The target was 2-C-methyl-D-erythritol 2,4-cyclodiphosphate synthase, a bacterial enzyme of isoprenoid precursor synthesis. Its site comprised a helix and neighboring loops, with both nonpolar and charged side chains.

Target sequence: MARRRLWSTPDLQIQSPSAEWSGTKRQASRKDEHNMQNLPEFRVGEGCDVHRTIADRPLILGGVTVDCDFGLDGHSDADVLLHAIIDAMLGATGQGDIGEWFPNTDAKWKNADSVNLIQHVWNSLISGGWQLQNLDCTICCERPRLGPWKPLIRQRLAEILDVPEDRINVKAKSGEAVGPVGRGEAITAQAVVLLAKSPKNGV

Starting minibinder, 72 residues: DDDDDDDDSRRRRRERRELLVDAIAEWALEELGLPAEDLELAKEIARAVFEDSDDPMIADRAFDEIVRRLRR

Computed backbone of the complex, before any changes:
Amino acid sequence: MARRRLWSTPDLQIQSPSAEWSGTKRQASRKDEHNMQNLPEFRVGEGCDVHRTIADRPLILGGVTVDCDFGLDGHSDADVLLHAIIDAMLGATGQGDIGEWFPNTDAKWKNADSVNLIQHVWNSLISGGWQLQNLDCTICCERPRLGPWKPLIRQRLAEILDVPEDRINVKAKSGEAVGPVGRGEAITAQAVVLLAKSPKNGV
Amino acid sequence: DDDDDDDDSRRRRRERRELLVDAIAEWALEELGLPAEDLELAKEIARAVFEDSDDPMIADRAFDEIVRRLRR
């Protein structure tokens, strides 16, 4: 055994950079590996919200008015899905929650519709360099049946966030006649976002 | 009350209704596992429900009627 460098083969360089987790497939490019300092910063956030059902209000979910003889109670238009998405966005960026941004005591936001609230947050994040990679969400609702509404909600969310529809997924679940959702007393929403921030020196 | 605003309002309402009829019919066929050939019948069923009433639950009723008529 003449060469001491042979022991360096134990750590042999099966270089499998982390880029293969990008999901689109491949990472095969050597340039991609050598440009690690230009990778986006990724942040995940989640949010959830619940509102009680109440007669004589429109039901608004994801900015869509759903045909229904009841709606949701709350200080704003009570769009439980948009509120969950706002919380997810704030969570991803470490900026607190919707109640901190839009306190019920602030007259500036009284009667504002939830589209204005989410666009206020989203415009702030865009200005900070954030981009939406994807949004997945779930609405738990016993009545009305939301399956037929999911495409309209997905389309409206894409309009509100100014992103392609294929970055957004909307799921609907019933309460299975169990608990507050199953008894028709509440509708809940959950949202998860993946945000990316472009490298500042990548211009 | 502007005639142009009324016409635009009615047109937008009809367009929303058509989108909803399509979505209800497509969802119901997917739920029932029925072939695409039944789509026009499902749309006719949903449309008839929408024309019959101003029930605020009309979309849910349209879905239920499709299921009732086509599951059998």

All structures and effects on binding were computed, and none was tested experimentally. Every mutation was in the binder.

The first variant combined p.Asp60Ser and p.Asp64Arg in helix 3. Both aspartates had formed salt bridges with target Arg145, and Asp60 also hydrogen-bonded to its backbone and touched Pro144. Our model estimated that the pair greatly diminished binding. No reliable pose emerged, probably because two negative charges beside the target arginine had given way to a positive one.

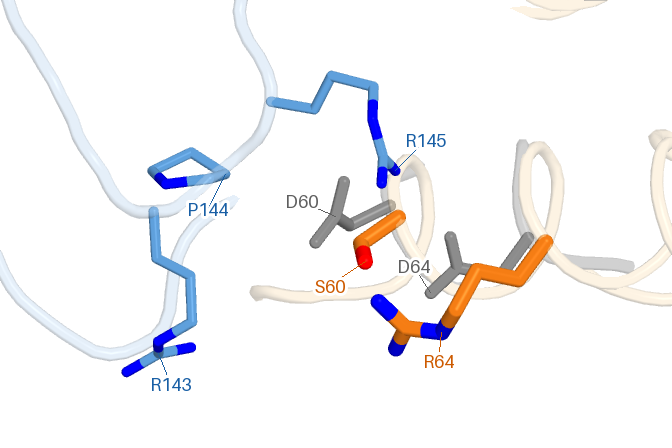
Mutations p.Asp60Ser and p.Asp64Arg are overlaid on the earlier pose, with old side chains gray, new ones orange, and target Arg143, Pro144 and Arg145 blue. Throughout, dashed lines are the polar contacts of just the one model drawn; only those that persist from model to model count as bonds in the text.

Next came p.Arg16Tyr in helix 1 and p.Pro56Gly in the loop before helix 3. Arg16 had engaged target Thr65, Asp67 and Trp149, while Pro56 touched target Asp69 and shared a backbone hydrogen bond with Cys68. The predicted consequence was weakened binding. The binder could not be placed confidently; glycine may have loosened the loop, though neither mutation was tested alone.

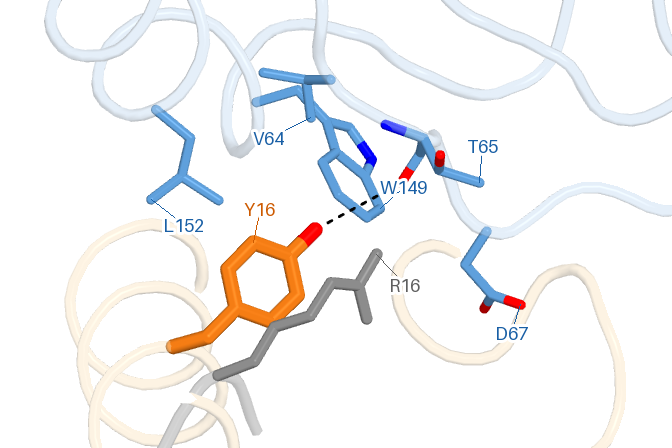
Mutation p.Arg16Tyr is shown near target Thr65, Asp67 and Trp149.

Mutation p.Pro56Leu replaced the same proline, alongside p.Phe63Tyr, whose original ring in helix 3 lay against target Arg145. The modeled interaction lost strength against the running best. Its geometry was uncertain, so contacts offered no explanation.

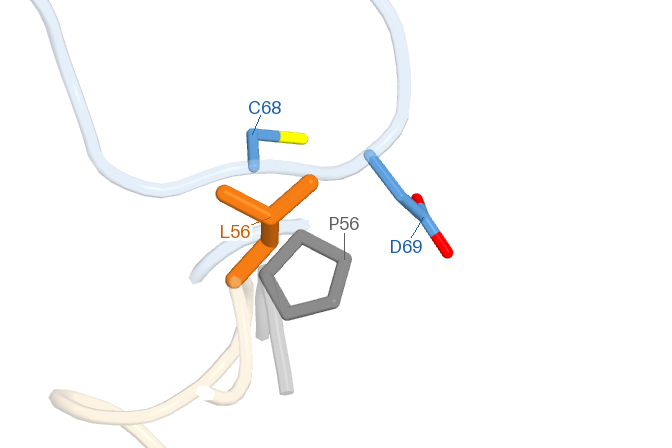
Mutation p.Pro56Leu appears beside target Cys68 and Asp69.

Another variant joined p.Ile24Thr with p.Met57Phe. Ile24 in helix 1 had touched target Pro148, and Met57 in the loop had met target Cys68, Asp69, Arg143 and Pro144. Our model estimated that these mutations boosted binding, making this the running best. Both positions kept their partners, and Phe57 also reached target Phe70. Binder Pro56 gained packing against target Cys68, as did binder Ala59 against target Pro148. The aromatic ring plausibly filled the space between the target loops better, although Thr24 may have contributed.

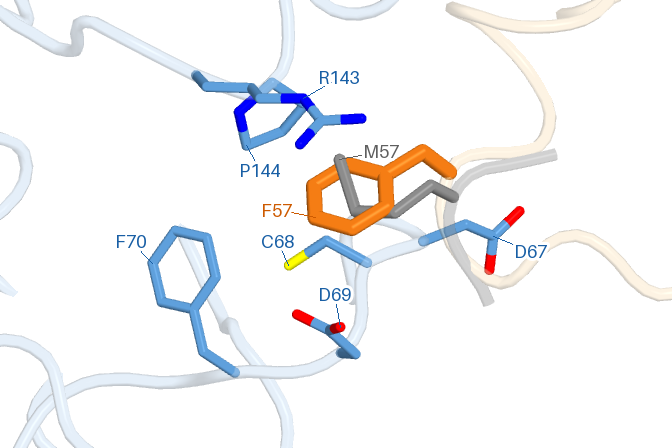
Mutation p.Met57Phe is drawn among target Cys68, Phe70, Arg143 and Pro144.

Mutations p.Pro56Val and p.Phe57Leu then altered both loop residues resting on target Cys68 and Asp69. The computed consequence was greatly weakened binding. Val56 retained its packing but lacked the backbone hydrogen bond, and Leu57 reached only target Cys68, suggesting that the binder no longer bridged the two loops here.

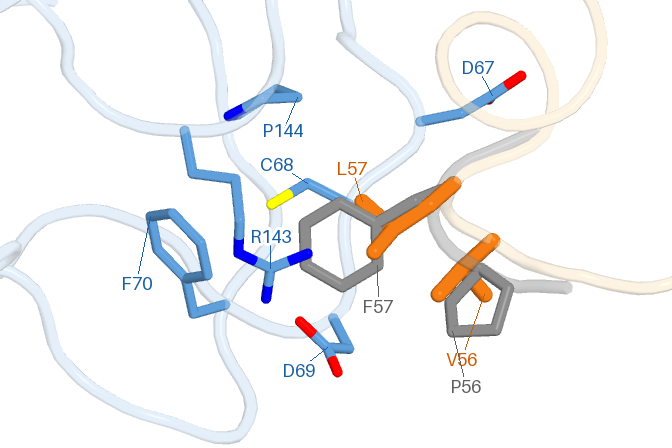
Mutations p.Phe57Leu and p.Pro56Val appear with target Cys68, Asp69 and Phe70.

The reversion p.Phe57Met removed the ring touching target Phe70, while p.Arg69Gln changed a helix 3 residue with no lasting target contact. The predicted interaction lost much strength against the running best. Met57 missed Phe70 but kept the other partners, and Gln69 stayed unengaged, making the lost ring the likelier cause.

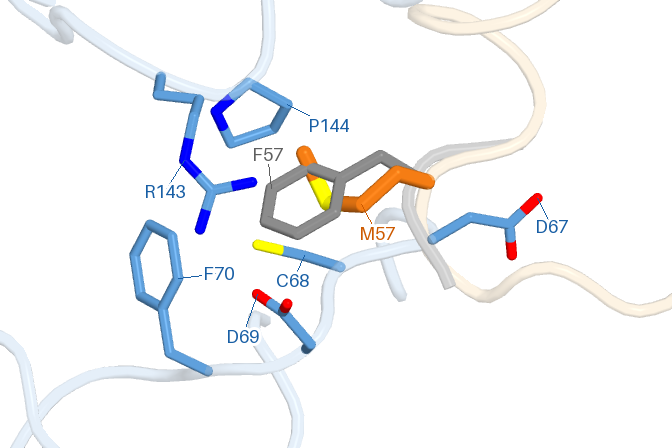
Mutation p.Phe57Met is shown with target Cys68, Phe70 and Pro144.

The next pair was p.Pro56Gln, at the proline bonded to target Cys68, and p.Ala59Tyr, at a helix 3 alanine tucked against target Pro148 and Trp149. Our model estimated that they sharply diminished binding. No dependable complex formed, perhaps because tyrosine could not fit where a methyl group had sat, or because the loop needed proline.

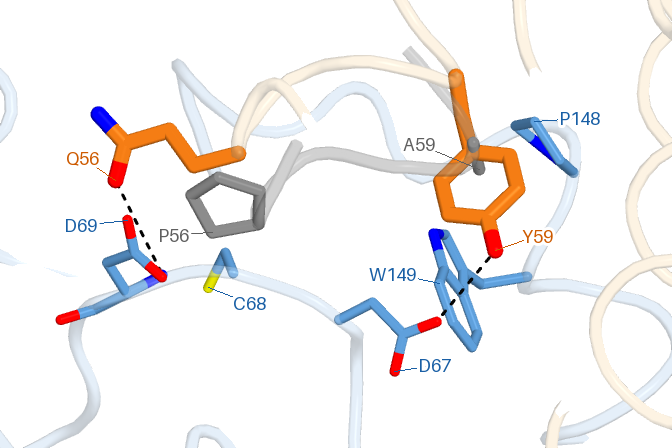
Mutations p.Pro56Gln and p.Ala59Tyr appear near target Cys68, Pro148 and Trp149.

Mutation p.Ala59Leu enlarged that same alanine, while p.Arg16Asn replaced the arginine hydrogen-bonded to the backbone of target Thr65. The expected consequence was severely weakened binding. The pose was again unresolved. Crowding at position 59 would fit both larger replacements, but each came with a second mutation.

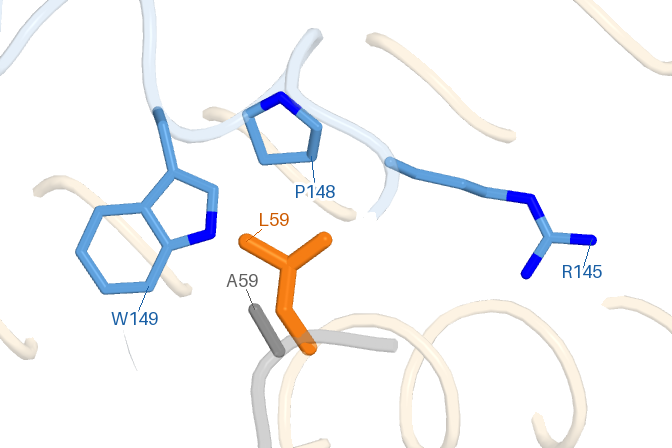
Mutation p.Ala59Leu is drawn beside target Arg145, Pro148 and Trp149.

Mutation p.Leu19Glu, where helix 1 touched target Leu152, was paired with p.Phe57Met, at the ring spanning the target loops. The modeled interaction lost considerable strength against the running best. Glu19 still touched Leu152, but Met57 retained only target Cys68 and Pro144. Sparser loop packing and a carboxylate beside a nonpolar residue could both have been costly.

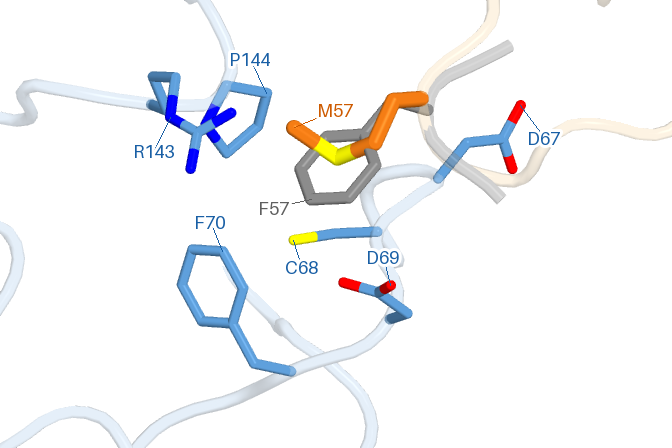
Target Cys68, Phe70 and Pro144 are shown around p.Phe57Met.

Helix 1 then received p.Leu19Arg and p.Trp27Phe. Leu19 had rested on target Leu152, and Trp27 on target Arg145, Gly147 and Pro148. Our model estimated that the pair boosted binding, and both were carried forward. Arg19 hydrogen-bonded to target Gln155, while Phe27 kept all the tryptophan's partners. Arginine's reach may have added a useful polar contact while the smaller ring sufficed.

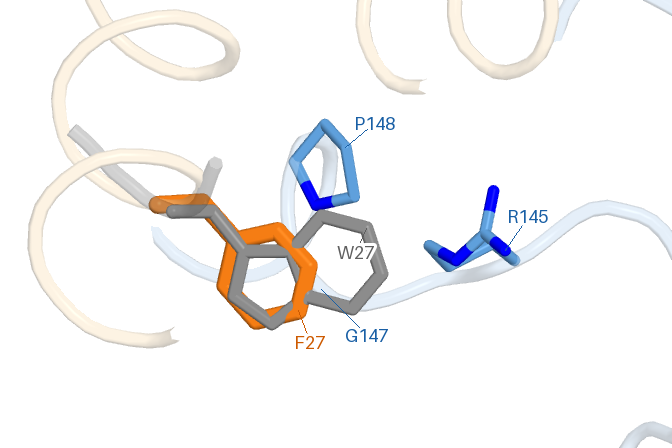
Mutation p.Trp27Phe appears against target Arg145, Gly147 and Pro148.

Mutations p.Arg16Ala and p.Leu20Thr shortened two helix 1 side chains. Arg16 had met target Thr65 and Trp149 and formed a salt bridge with Asp67; Leu20 had covered target Pro148, Trp149 and Leu152. The predicted consequence was greatly weakened binding. The model found no convincing placement, possibly because too little nonpolar surface remained to cover Trp149.

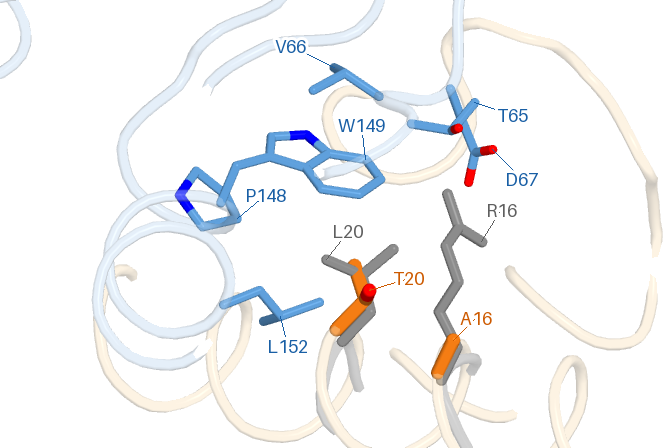
Mutations p.Leu20Thr and p.Arg16Ala are overlaid on the earlier pose near target Asp67, Trp149 and Leu152.

Mutation p.Arg16Phe replaced that same arginine, together with p.Ala23Ser, where helix 1 met target Pro148 and Pro151. The computed interaction gained strength over the running best, and this variant took its place. Phe16 gave up the polar contacts and nestled against target Val64, Trp149 and Leu152. Ser23 hydrogen-bonded to the backbone of target Pro148 and still touched Pro151. Better coverage of the hydrophobic patch, the new hydrogen bond, or both could explain the gain.

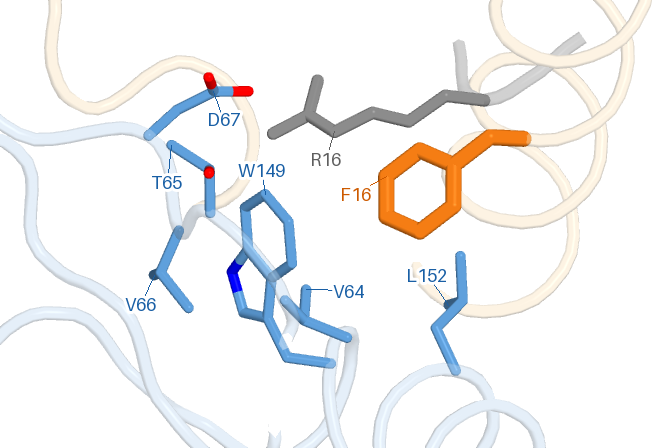
Mutation p.Arg16Phe is drawn with target Val64, Asp67, Trp149 and Leu152.

Next, p.Leu20Phe enlarged the leucine on target Pro148, Trp149 and Leu152, and p.Phe27Trp enlarged the ring on target Gly147 and Pro148. Our model estimated that they greatly diminished binding. Phe20 lost Pro148, while Trp27 added target Arg145. Since tryptophan had been accommodated earlier, a poor fit at position 20 seemed the likelier reason.

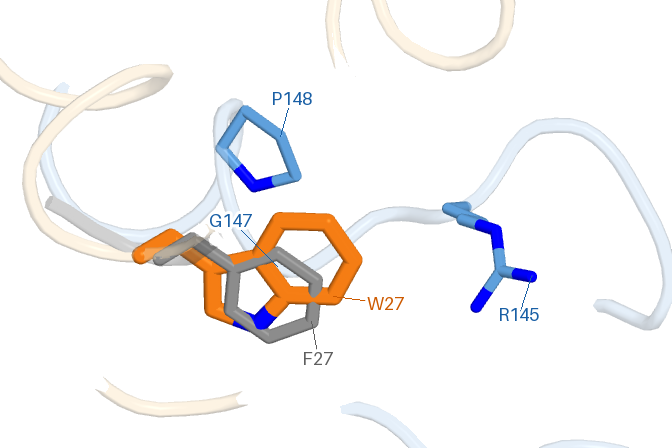
Mutation p.Phe27Trp appears beside target Arg145, Gly147 and Pro148.

In the loop, p.Asp55Glu changed a residue without a stable partner, and p.Phe57Ala removed the ring between target Phe70 and Pro144. The modeled consequence was much weaker binding. Glu55 only grazed target Asp67. The backbones of binder Ala57 and Ile58 bonded to that aspartate, but binder Pro56 lost its bond to target Cys68. The new hydrogen bonds apparently could not replace this bond and the ring's packing.

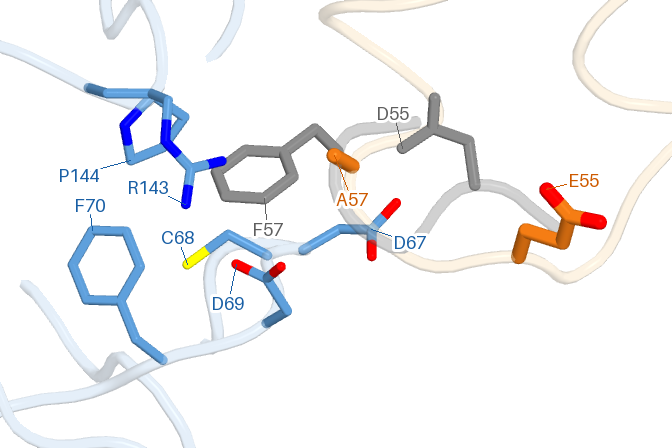
Mutations p.Phe57Ala and p.Asp55Glu are shown with target Asp67, Cys68 and Phe70.

Mutation p.Phe27Met replaced the ring on target Gly147 and Pro148, while p.Asp60Glu lengthened the acid paired with target Arg145. The predicted interaction lost a great deal of strength against the running best. Met27 kept its partners, but the Glu60 salt bridge moved to target Arg143, and binder Ser23 and Thr24 lost their packing on target Pro151 and Pro148, respectively. Either mutation may have shifted how helix 1 sat.

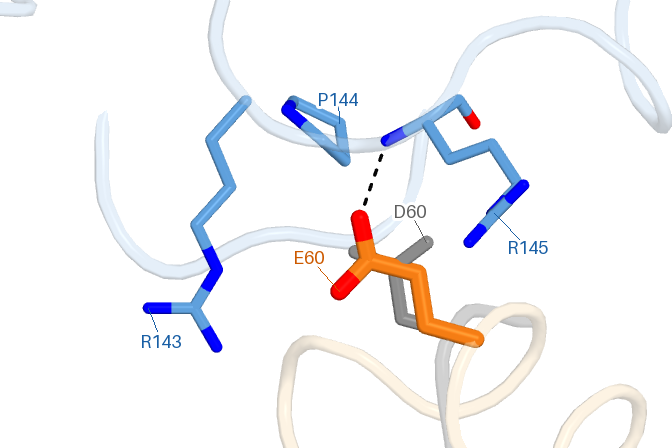
Mutation p.Asp60Glu is drawn beside target Arg143, Pro144 and Arg145.

Mutations p.Leu20Ser and p.Phe57Met changed the leucine over target Trp149 and the ring against target Phe70. Our model estimated that they severely diminished binding. No trustworthy pose remained, plausibly because both hydrophobic contacts were reduced together.

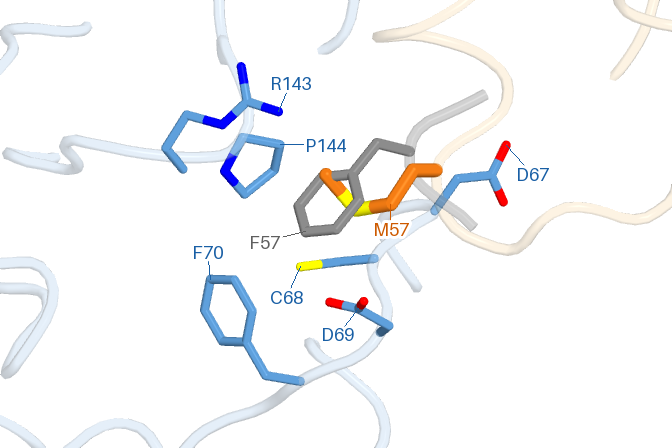
Mutation p.Phe57Met appears among target Asp69, Phe70 and Arg143.

Mutation p.Asp52Thr, at a helix 2 residue without persistent target contact, accompanied p.Phe57Ala, at the ring joining the target loops. The computed interaction lost strength against the running best. Thr52 remained unengaged and Ala57 merely brushed target Asp67 and Cys68, again implicating the missing ring. The contacts did not explain why this loss was milder than with the earlier Ala57 variant.

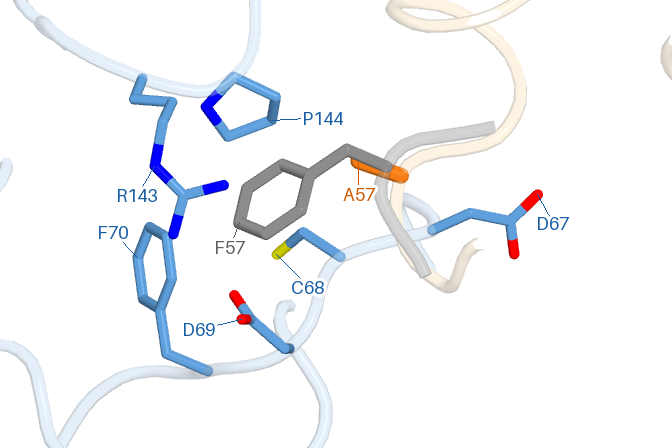
Mutation p.Phe57Ala is shown near target Asp67, Cys68 and Phe70.

The best design overall carried p.Arg16Phe, p.Leu19Arg, p.Ala23Ser, p.Ile24Thr, p.Trp27Phe and p.Met57Phe. It had a confidently modeled interface and was predicted to bind far better than the start.

Final sequence: DDDDDDDDSRRRRREFRERLVDSTAEFALEELGLPAEDLELAKEIARAVFEDSDDPFIADRAFDEIVRRLRR

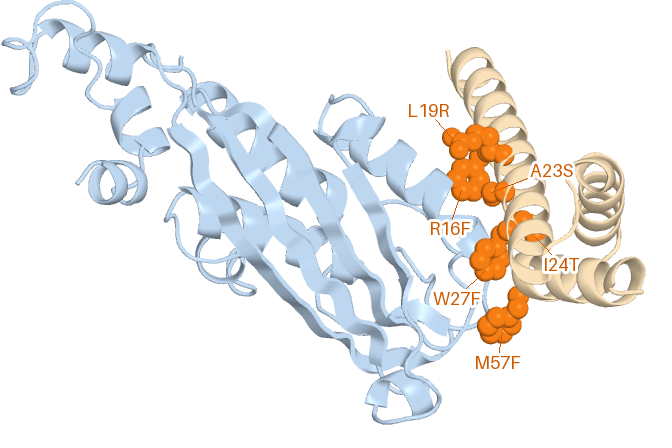
The final complex shows the target in pale blue, the binder in pale orange, and side chains that differ from the start as orange spheres.

Taken together, the predictions favored a binder that covered the target helix and bridged the adjoining loops, although paired mutations left individual contributions uncertain. On helix 1, they favored aromatic Phe16 and aliphatic Leu20 over target Trp149 and Leu152, with Thr24 and Phe27 against target Pro148. Around this patch, long Arg19 reached target Gln155, small Ser23 bonded to the target backbone, and unchanged Arg17 paired with target Asp67.

In the loop, they favored rigid Pro56 beside target Cys68 and, most consistently, aromatic Phe57 reaching target Phe70. On helix 3, they favored small Ala59, with Asp60, Phe63 and Asp64 around target Arg145. They disfavored variants that removed the ring at 57, replaced Pro56, enlarged Ala59, changed the size of Leu20, or lengthened or removed the acidic side chains facing target Arg145.